# Mutational analysis of a minibinder against vaccinia virus dUTPase

The starting design was a 94-residue minibinder modelled against vaccinia virus deoxyuridine 5'-triphosphate nucleotidohydrolase (dUTPase), with its first strand paired to a target strand. All structures and binding changes came from computational prediction of each variant's interface, not from measurement.

Target sequence: MFNMNINSPVRFVKETNRAKSPTRQSPGAAGYDLYSAYDYTIPPGERQLIKTDISMSMPKICYGRIAPRSGLSLKGIDIGGGVIDEDYRGNIGVILINNGKCTFNVNTGDRIAQLIYQRIYYPELEEVQSLDSTNRGDQGFGSTGLR

Starting design: EKSLILIVPVDDEELLTNPTITVNVSADPDDPDYYILTITITKGGKTETVKKRVLKKDIPDGVGEGTYKVDPIADEADNIIIVELSESSEPASQ

Predicted complex (target, then binder):
Amino acid sequence: MFNMNINSPVRFVKETNRAKSPTRQSPGAAGYDLYSAYDYTIPPGERQLIKTDISMSMPKICYGRIAPRSGLSLKGIDIGGGVIDEDYRGNIGVILINNGKCTFNVNTGDRIAQLIYQRIYYPELEEVQSLDSTNRGDQGFGSTGLR
Amino acid sequence: EKSLILIVPVDDEELLTNPTITVNVSADPDDPDYYILTITITKGGKTETVKKRVLKKDIPDGVGEGTYKVDPIADEADNIIIVELSESSEPASQ
């Protein structure tokens, strides 16, 4: 049944007592805070999987996107990967990539990313020999696009 | 130049803009391999204090025990201040 209640609660489990429950900071926040369950040090140029010790049951036709926090992004701390499939039930991990010049310290309980729930559509794909014409056609990038 | 950056949560949103921030670096009495960083955030008479625990080897060269003034990067949407400690950090007091 695909008329499911989008307001149904997402179930989550704390796998250890170090886990901190995902929370929204405000009614308008796009995502739910994710917290580190452990201490880490990430030198410049390196990456680290940060365990949250949270697992959860995603709603049908949704996936989770692990998204960066703007302050960390300004310091060069970026997110790797970050798609949490509908059927994933394991420990949610956050891949932090240190593209900055500073060593980055993470303590247990630090708010290191956010999780956004996104509805998706799974269209059936049909291979064809040619596509219909549009005004845009194959113009995906401007004259100054990526080369 | 080597630097260390830290996540500092802030409860009072007024402290997210133009605060005064100091970092006190002191030995961890329970583990000689660690420092305790006591971060004090002040604005307009309001103060919040946060403690972070870091390995001594991760502290920038030339930064020892003492109190330092640091410049913030506040993330007003996330109630977090990003604090940077570097070998060029200015001591706040003698």

Binder Ser3 and Ile5 made the pairing through backbone hydrogen bonds, both to target Thr103 and the latter also to Asn105. Binder Ile73, Asp75 and Ile82 lay against the target helix spanning Ser70 to Lys75, while binder residues 78 to 80 faced target Arg69 and Arg111. Salt bridges joined binder Lys52 to target Asp110 and binder Glu84 to target Lys75. Each variant was made from the best design so far, termed the template.

1. Ile5Thr, Lys52Arg and Ile82Tyr were combined. Ile5 had contacted target Lys75, Ile77, Cys102 and Phe104; Lys52, target Asn107 and Asp110; and Ile82, target Gly71 and Leu72. The complex was predicted to be far looser than the starting one. The binder could not be placed reliably, so contacts offered no explanation.

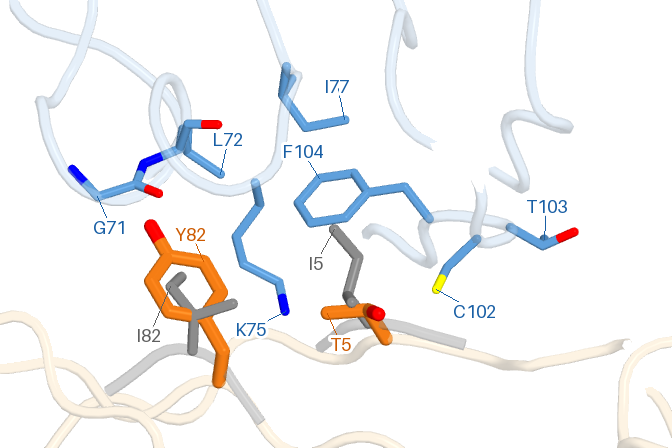
Ile5Thr and Ile82Tyr near target Gly71, Leu72 and Phe104, with old side chains gray, new ones orange and target residues blue. Dashes in these pictures mark polar contacts in a single prediction; the text follows the consensus of the predictions, so the two can differ.

2. Asp78Met replaced a loop residue that formed a salt bridge with target Arg69. The predicted effect on binding was unfavorable. Methionine lay against target Arg69, Arg111 and Ala113, but the salt bridge disappeared, as did the hydrogen bond from binder Asp75 to target Ser70. Nonpolar contact apparently could not replace a carboxylate in this basic region.

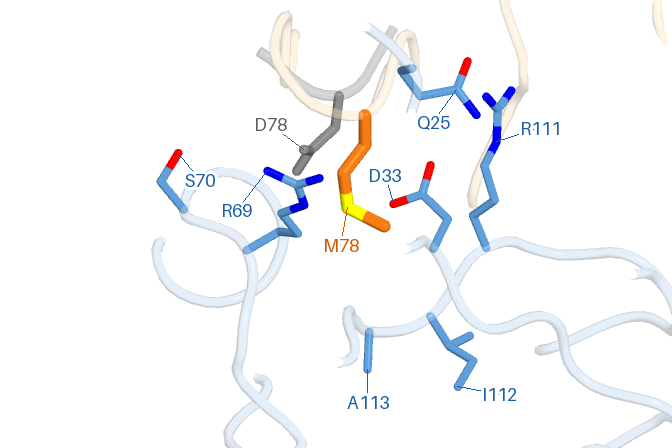
Asp78Met near target Arg69, Arg111 and Ala113.

3. Ile80Asp changed a strand residue resting against target Arg111. Predicted affinity rose, and this variant became the template. Asp80 formed salt bridges with both target Arg69 and Arg111. Binder Asp78 gave up its own salt bridge but gained hydrogen bonds to target Arg69 and the Ser70 backbone. A negative charge within reach of both arginines probably suited the site better than a hydrocarbon.

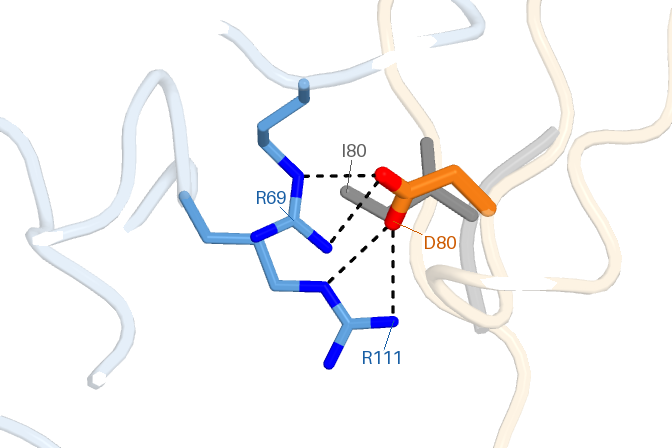
Ile80Asp with target Arg69 and Arg111.

4. Asp78Leu removed the side chain that now hydrogen-bonded to the backbone of target Ser70. The swap gave a weaker predicted binder. Leucine still touched target Arg69 but lost the Ser70 bond. Because leucine resembles aspartate in shape, the loss probably reflected missing charge and hydrogen bonding.

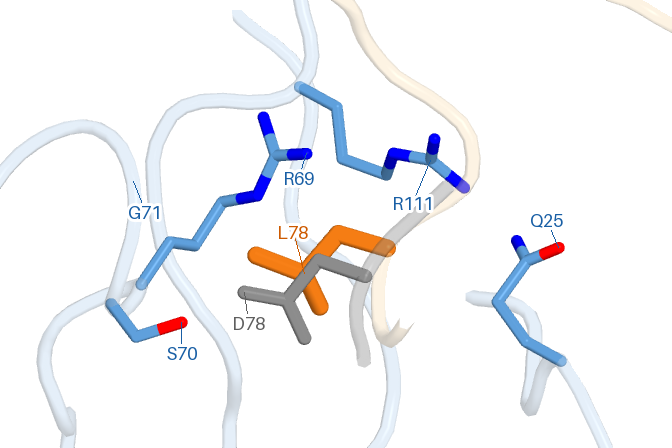
Asp78Leu near target Arg69, Ser70 and Arg111.

5. Ile5Tyr altered the residue seated among target Lys75, Ile77, Cys102 and Phe104. With tyrosine introduced, computed affinity fell sharply. Strand pairing survived, but contact with target Ile77 did not, and binder Asp75 and Asp78 lost some contacts. The ring may have been too bulky to sit where isoleucine had.

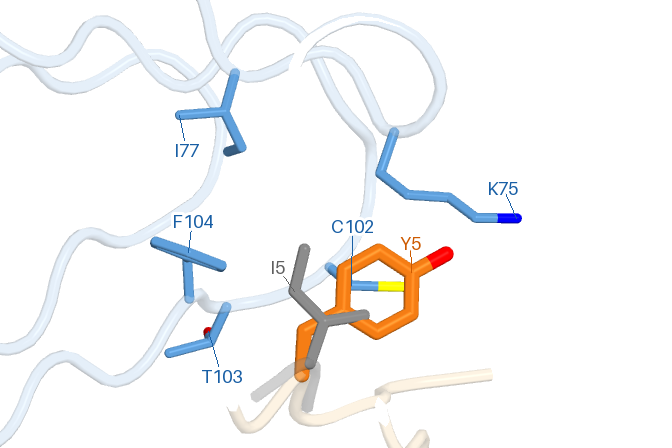
Ile5Tyr beside target Lys75, Ile77 and Phe104.

6. Asp75Glu, Asp78Thr and Asp80Tyr were made together. Asp75 had hydrogen-bonded to target Ser70 and Gly71, Asp78 had engaged target Arg69 and Ser70, and Asp80 had bridged the arginines. The modelled complex was much looser than the template's. Glu75 only grazed target Gly71, Thr78 hydrogen-bonded to target Arg111, and Tyr80 rested on target Asp110 and Arg111 without salt bridges. Disruption of the acidic cluster was the likely cause, although no mutation was isolated.

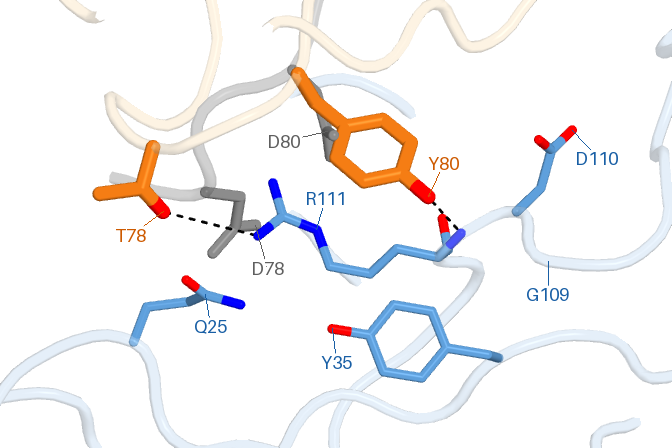
Asp78Thr and Asp80Tyr near target Gln25, Asp110 and Arg111, with the old binder overlaid on the new pose.

7. Asp78Ala shortened the side chain beside target Arg69 and Ser70. Its computed effect on binding was unfavorable. Alanine kept backbone hydrogen bonds to both target arginines but lost the bond to Ser70 and the packing against Arg69, suggesting that the aspartate side chain itself contributed.

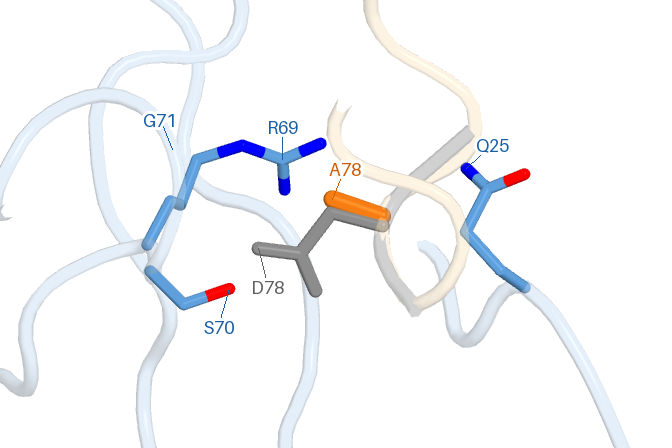
Asp78Ala near target Gln25, Arg69 and Ser70.

8. Asp58Ser, Asp75Tyr and Asn79Gln were combined. Asp58 had hydrogen-bonded to target Thr41, Asp75 to target Ser70 and Gly71, and the Asn79 backbone to target Arg111. A binder carrying all three was expected to lose affinity. Each new residue made only marginal contact with the target. The lost hydrogen bonds plausibly explained the decline, but their shares could not be separated.

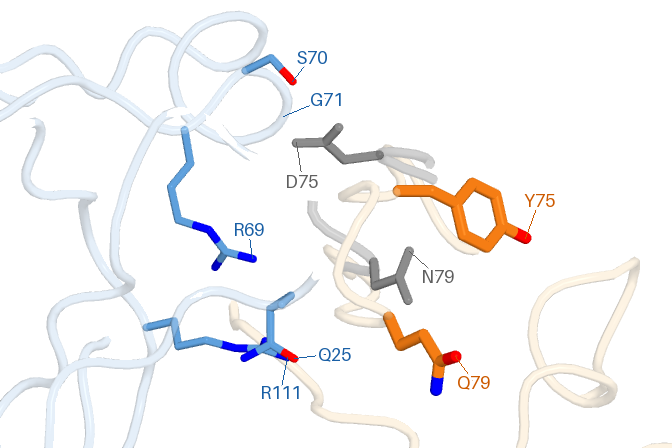
Asp75Tyr and Asn79Gln near target Ser70, Gly71 and Arg111.

9. Arg53His, Asp58Tyr and Asp80Trp replaced residues that engaged target Asn107, Thr41 and the arginine pair, respectively. The binder ended up far weaker in the prediction. His53 kept the backbone bond to target Asn107, whereas Tyr58 touched target Thr41 without a hydrogen bond. Trp80 lay against target Arg69, Asp110 and Arg111. As in variant 6, aromatic contact at position 80 may have been a poor substitute for salt bridges, though the accompanying mutations could have contributed.

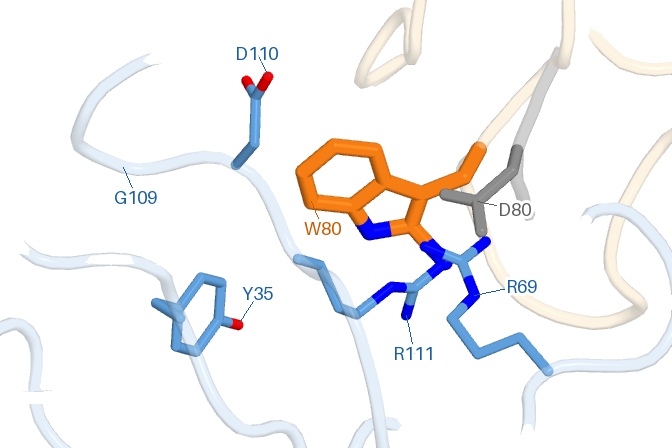
Asp80Trp beside target Arg69, Asp110 and Arg111.

10. Pro9Tyr, Arg53Leu and Asp78Glu were introduced together. Pro9 had skimmed target Arg111, the Arg53 backbone had bonded to target Asn107, and Asp78 had engaged target Arg69 and Ser70. Predicted affinity held about steady, and the template was retained. Tyr9 leaned on target Arg111, and Leu53 kept the backbone bond. Glu78 preserved the bond to target Ser70 and added a salt bridge with Arg69. Position 78 thus appeared to tolerate either acid, although offsetting effects remained possible.

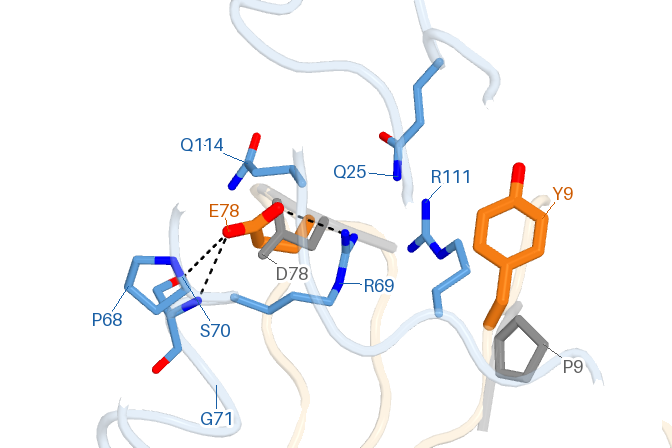
Asp78Glu and Pro9Tyr near target Arg69, Ser70 and Arg111.

11. Ile5Leu moved the branch point of the side chain touching target Lys75, Ile77, Cys102 and Phe104. The complex was predicted to be slightly tighter, and this variant became the template. Leucine kept the strand pairing and all those neighbors except target Cys102, which binder Glu84 now touched. Its shape may have fitted marginally better, but the contacts did not clearly explain the gain.

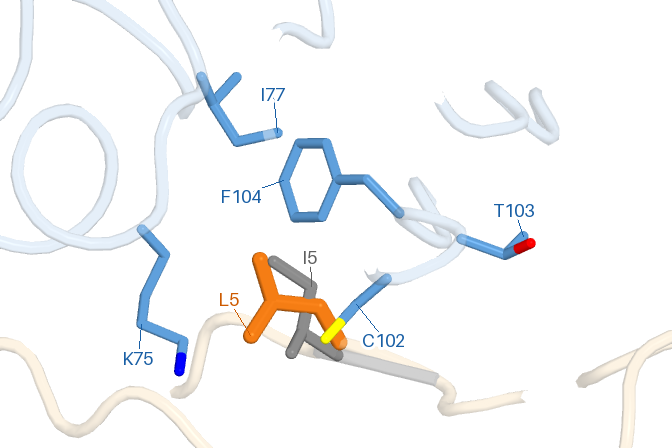
Ile5Leu among target Lys75, Ile77, Cys102 and Phe104.

12. Leu5Ile, Asp75Glu and Ala77Pro were combined. Leu5 had contacted target Lys75, Ile77 and Phe104, Asp75 had bonded to target Ser70 and Gly71, and Ala77 had brushed target Ser70. The predicted effect on binding was unfavorable. Ile5 missed target Ile77, Glu75 exchanged the target Ser70 bond for a salt bridge with Arg69, and Pro77 made no stable contact. Binder Asp78 also lost contacts with target Arg69. The longer acid or rigid proline may have disturbed the loop, adding to the small cost of reverting position 5.

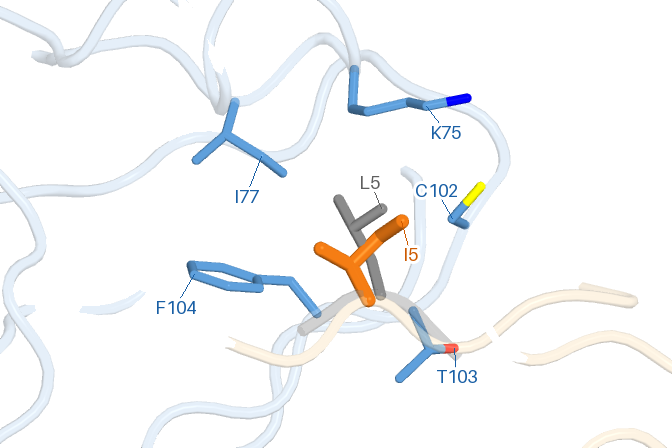
Leu5Ile near target Lys75, Ile77 and Phe104.

13. Leu5Trp enlarged the residue facing target Lys75, Ile77 and Phe104. When the binder carried tryptophan, predicted affinity dropped steeply. The strands stayed paired, but contact with target Ile77 was lost, and binder Ile7 no longer reached target Leu72. As with tyrosine, a large ring probably fitted poorly and displaced neighboring contacts.

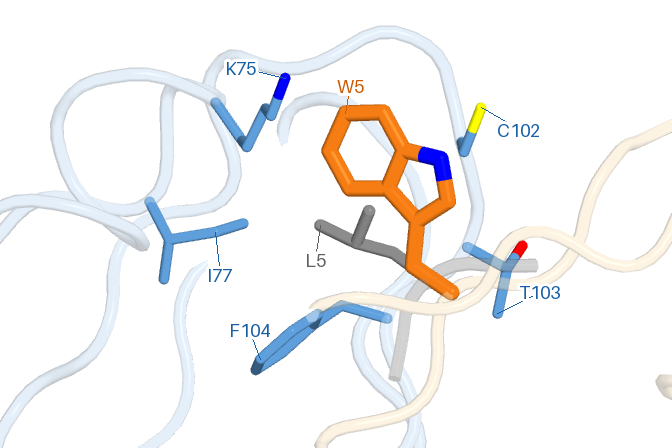
Leu5Trp beside target Ile77, Cys102 and Phe104.

14. Ser3Thr, Leu6Tyr and Asp58Gln changed residues lying against target Cys102, Asn105 and Thr41, respectively. The swaps yielded a weaker binder in the model. All three positions retained their contacts, and Tyr6 added a hydrogen bond to target Asn105. Binder Ile82 traded contact with target Leu72 for Lys75, but nothing clearly accounted for the loss.

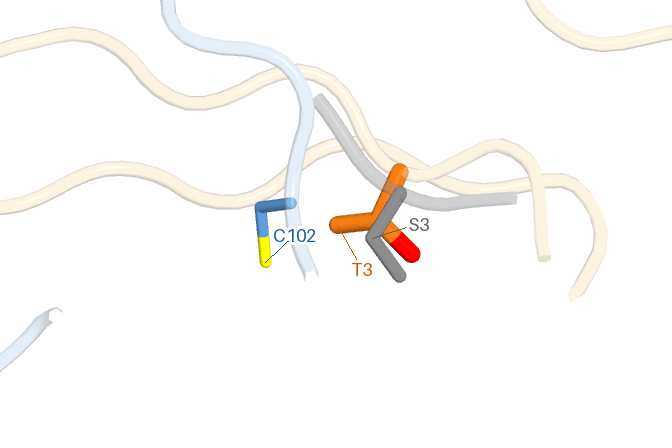
Ser3Thr beside target Cys102.

15. Asp78Tyr replaced the loop residue hydrogen-bonded to target Arg69, Ser70 and Arg111. With this mutation, computed affinity fell by a large margin. Tyrosine touched only target Gln25, and binder Asp75 lost its bonds to target Ser70 and Gly71. Beyond removing the charge, the ring probably dislodged the surrounding segment, which would explain a greater cost than that of methionine, leucine or alanine.

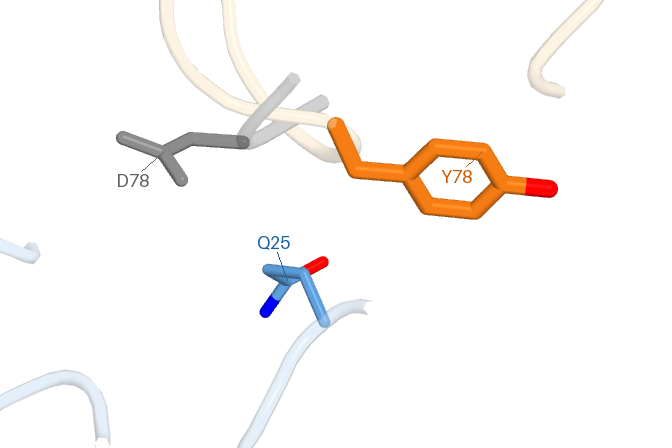
Asp78Tyr near target Gln25, with the old binder overlaid on the new pose.

16. Leu5Ser put a small polar residue where leucine had met target Lys75, Ile77 and Phe104. The predicted complex was looser than the template's. Serine maintained the strand pairing but packed against only target Cys102, and binder Ile82 lost contact with target Gly71 and Leu72. Serine was probably too small and polar to fill this largely hydrophobic site.

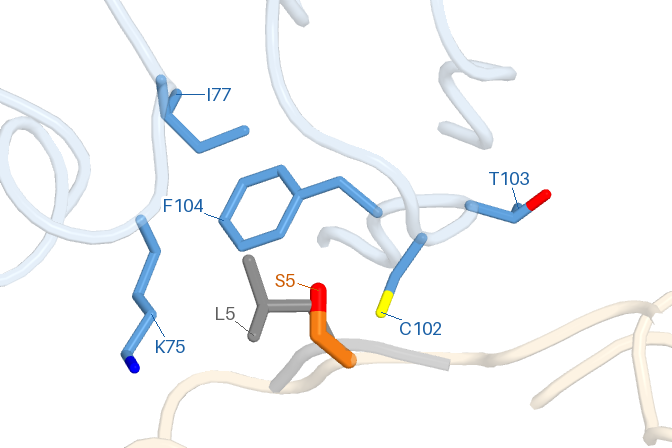
Leu5Ser near target Ile77, Cys102 and Phe104.

17. Ile21Val, Pro72Phe and Ala92Leu altered two strand residues and a loop residue, none in stable contact with the target. The predicted effect on binding was favorable, and the variant became the template. The new residues made no stable target contact either, leaving the gain unexplained. An indirect effect was possible, since proline suits strands poorly and position 72 shared a strand with binder Ile73 and Asp75, but no mutation was tested alone.

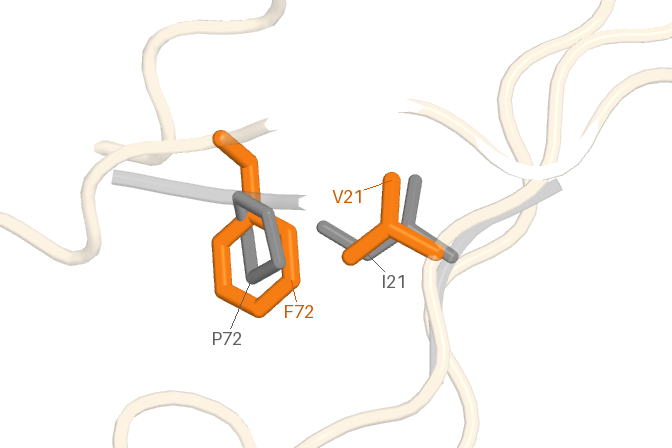
Ile21Val and Pro72Phe, with no target residue close enough to be drawn.

Variant 17 was the best design overall and was predicted, with a confidently modelled interface, to bind far better than the starting design. It carried Ile5Leu, Ile21Val, Pro72Phe, Ile80Asp and Ala92Leu.

Final design: EKSLLLIVPVDDEELLTNPTVTVNVSADPDDPDYYILTITITKGGKTETVKKRVLKKDIPDGVGEGTYKVDFIADEADNDIIVELSESSEPLSQ

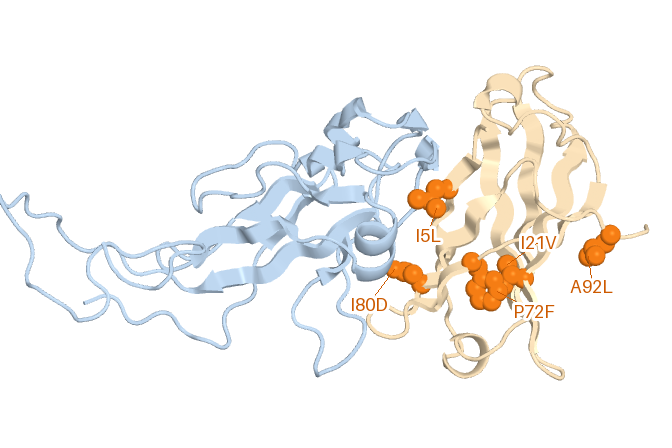
The final complex, with the target pale blue, the binder pale orange and side chains differing from the start shown as orange spheres.

The predictions favored a binder anchored in two regions. The first was a strand paired with target Thr103 and Asn105, presenting a medium-sized aliphatic side chain at binder position 5 to target Lys75, Ile77 and Phe104. Leucine was slightly preferred to isoleucine, whereas serine was disfavored and large aromatics strongly so. The second was an acidic cluster: binder Asp80 bridging target Arg69 and Arg111, aspartate or possibly glutamate at binder position 78 bonding to target Ser70, and binder Asp75 at the start of the target helix, although position 75 was varied only in combinations. The best design also retained binder Ile7 and Ile82 against target Leu72, and binder Lys52, Asp58 and Glu84 as partners for target Asp110, Thr41 and Lys75, respectively. Above all, the predictions argued against bulky rings at positions 5 and 78, and against trading the cluster's carboxylates for nonpolar contact.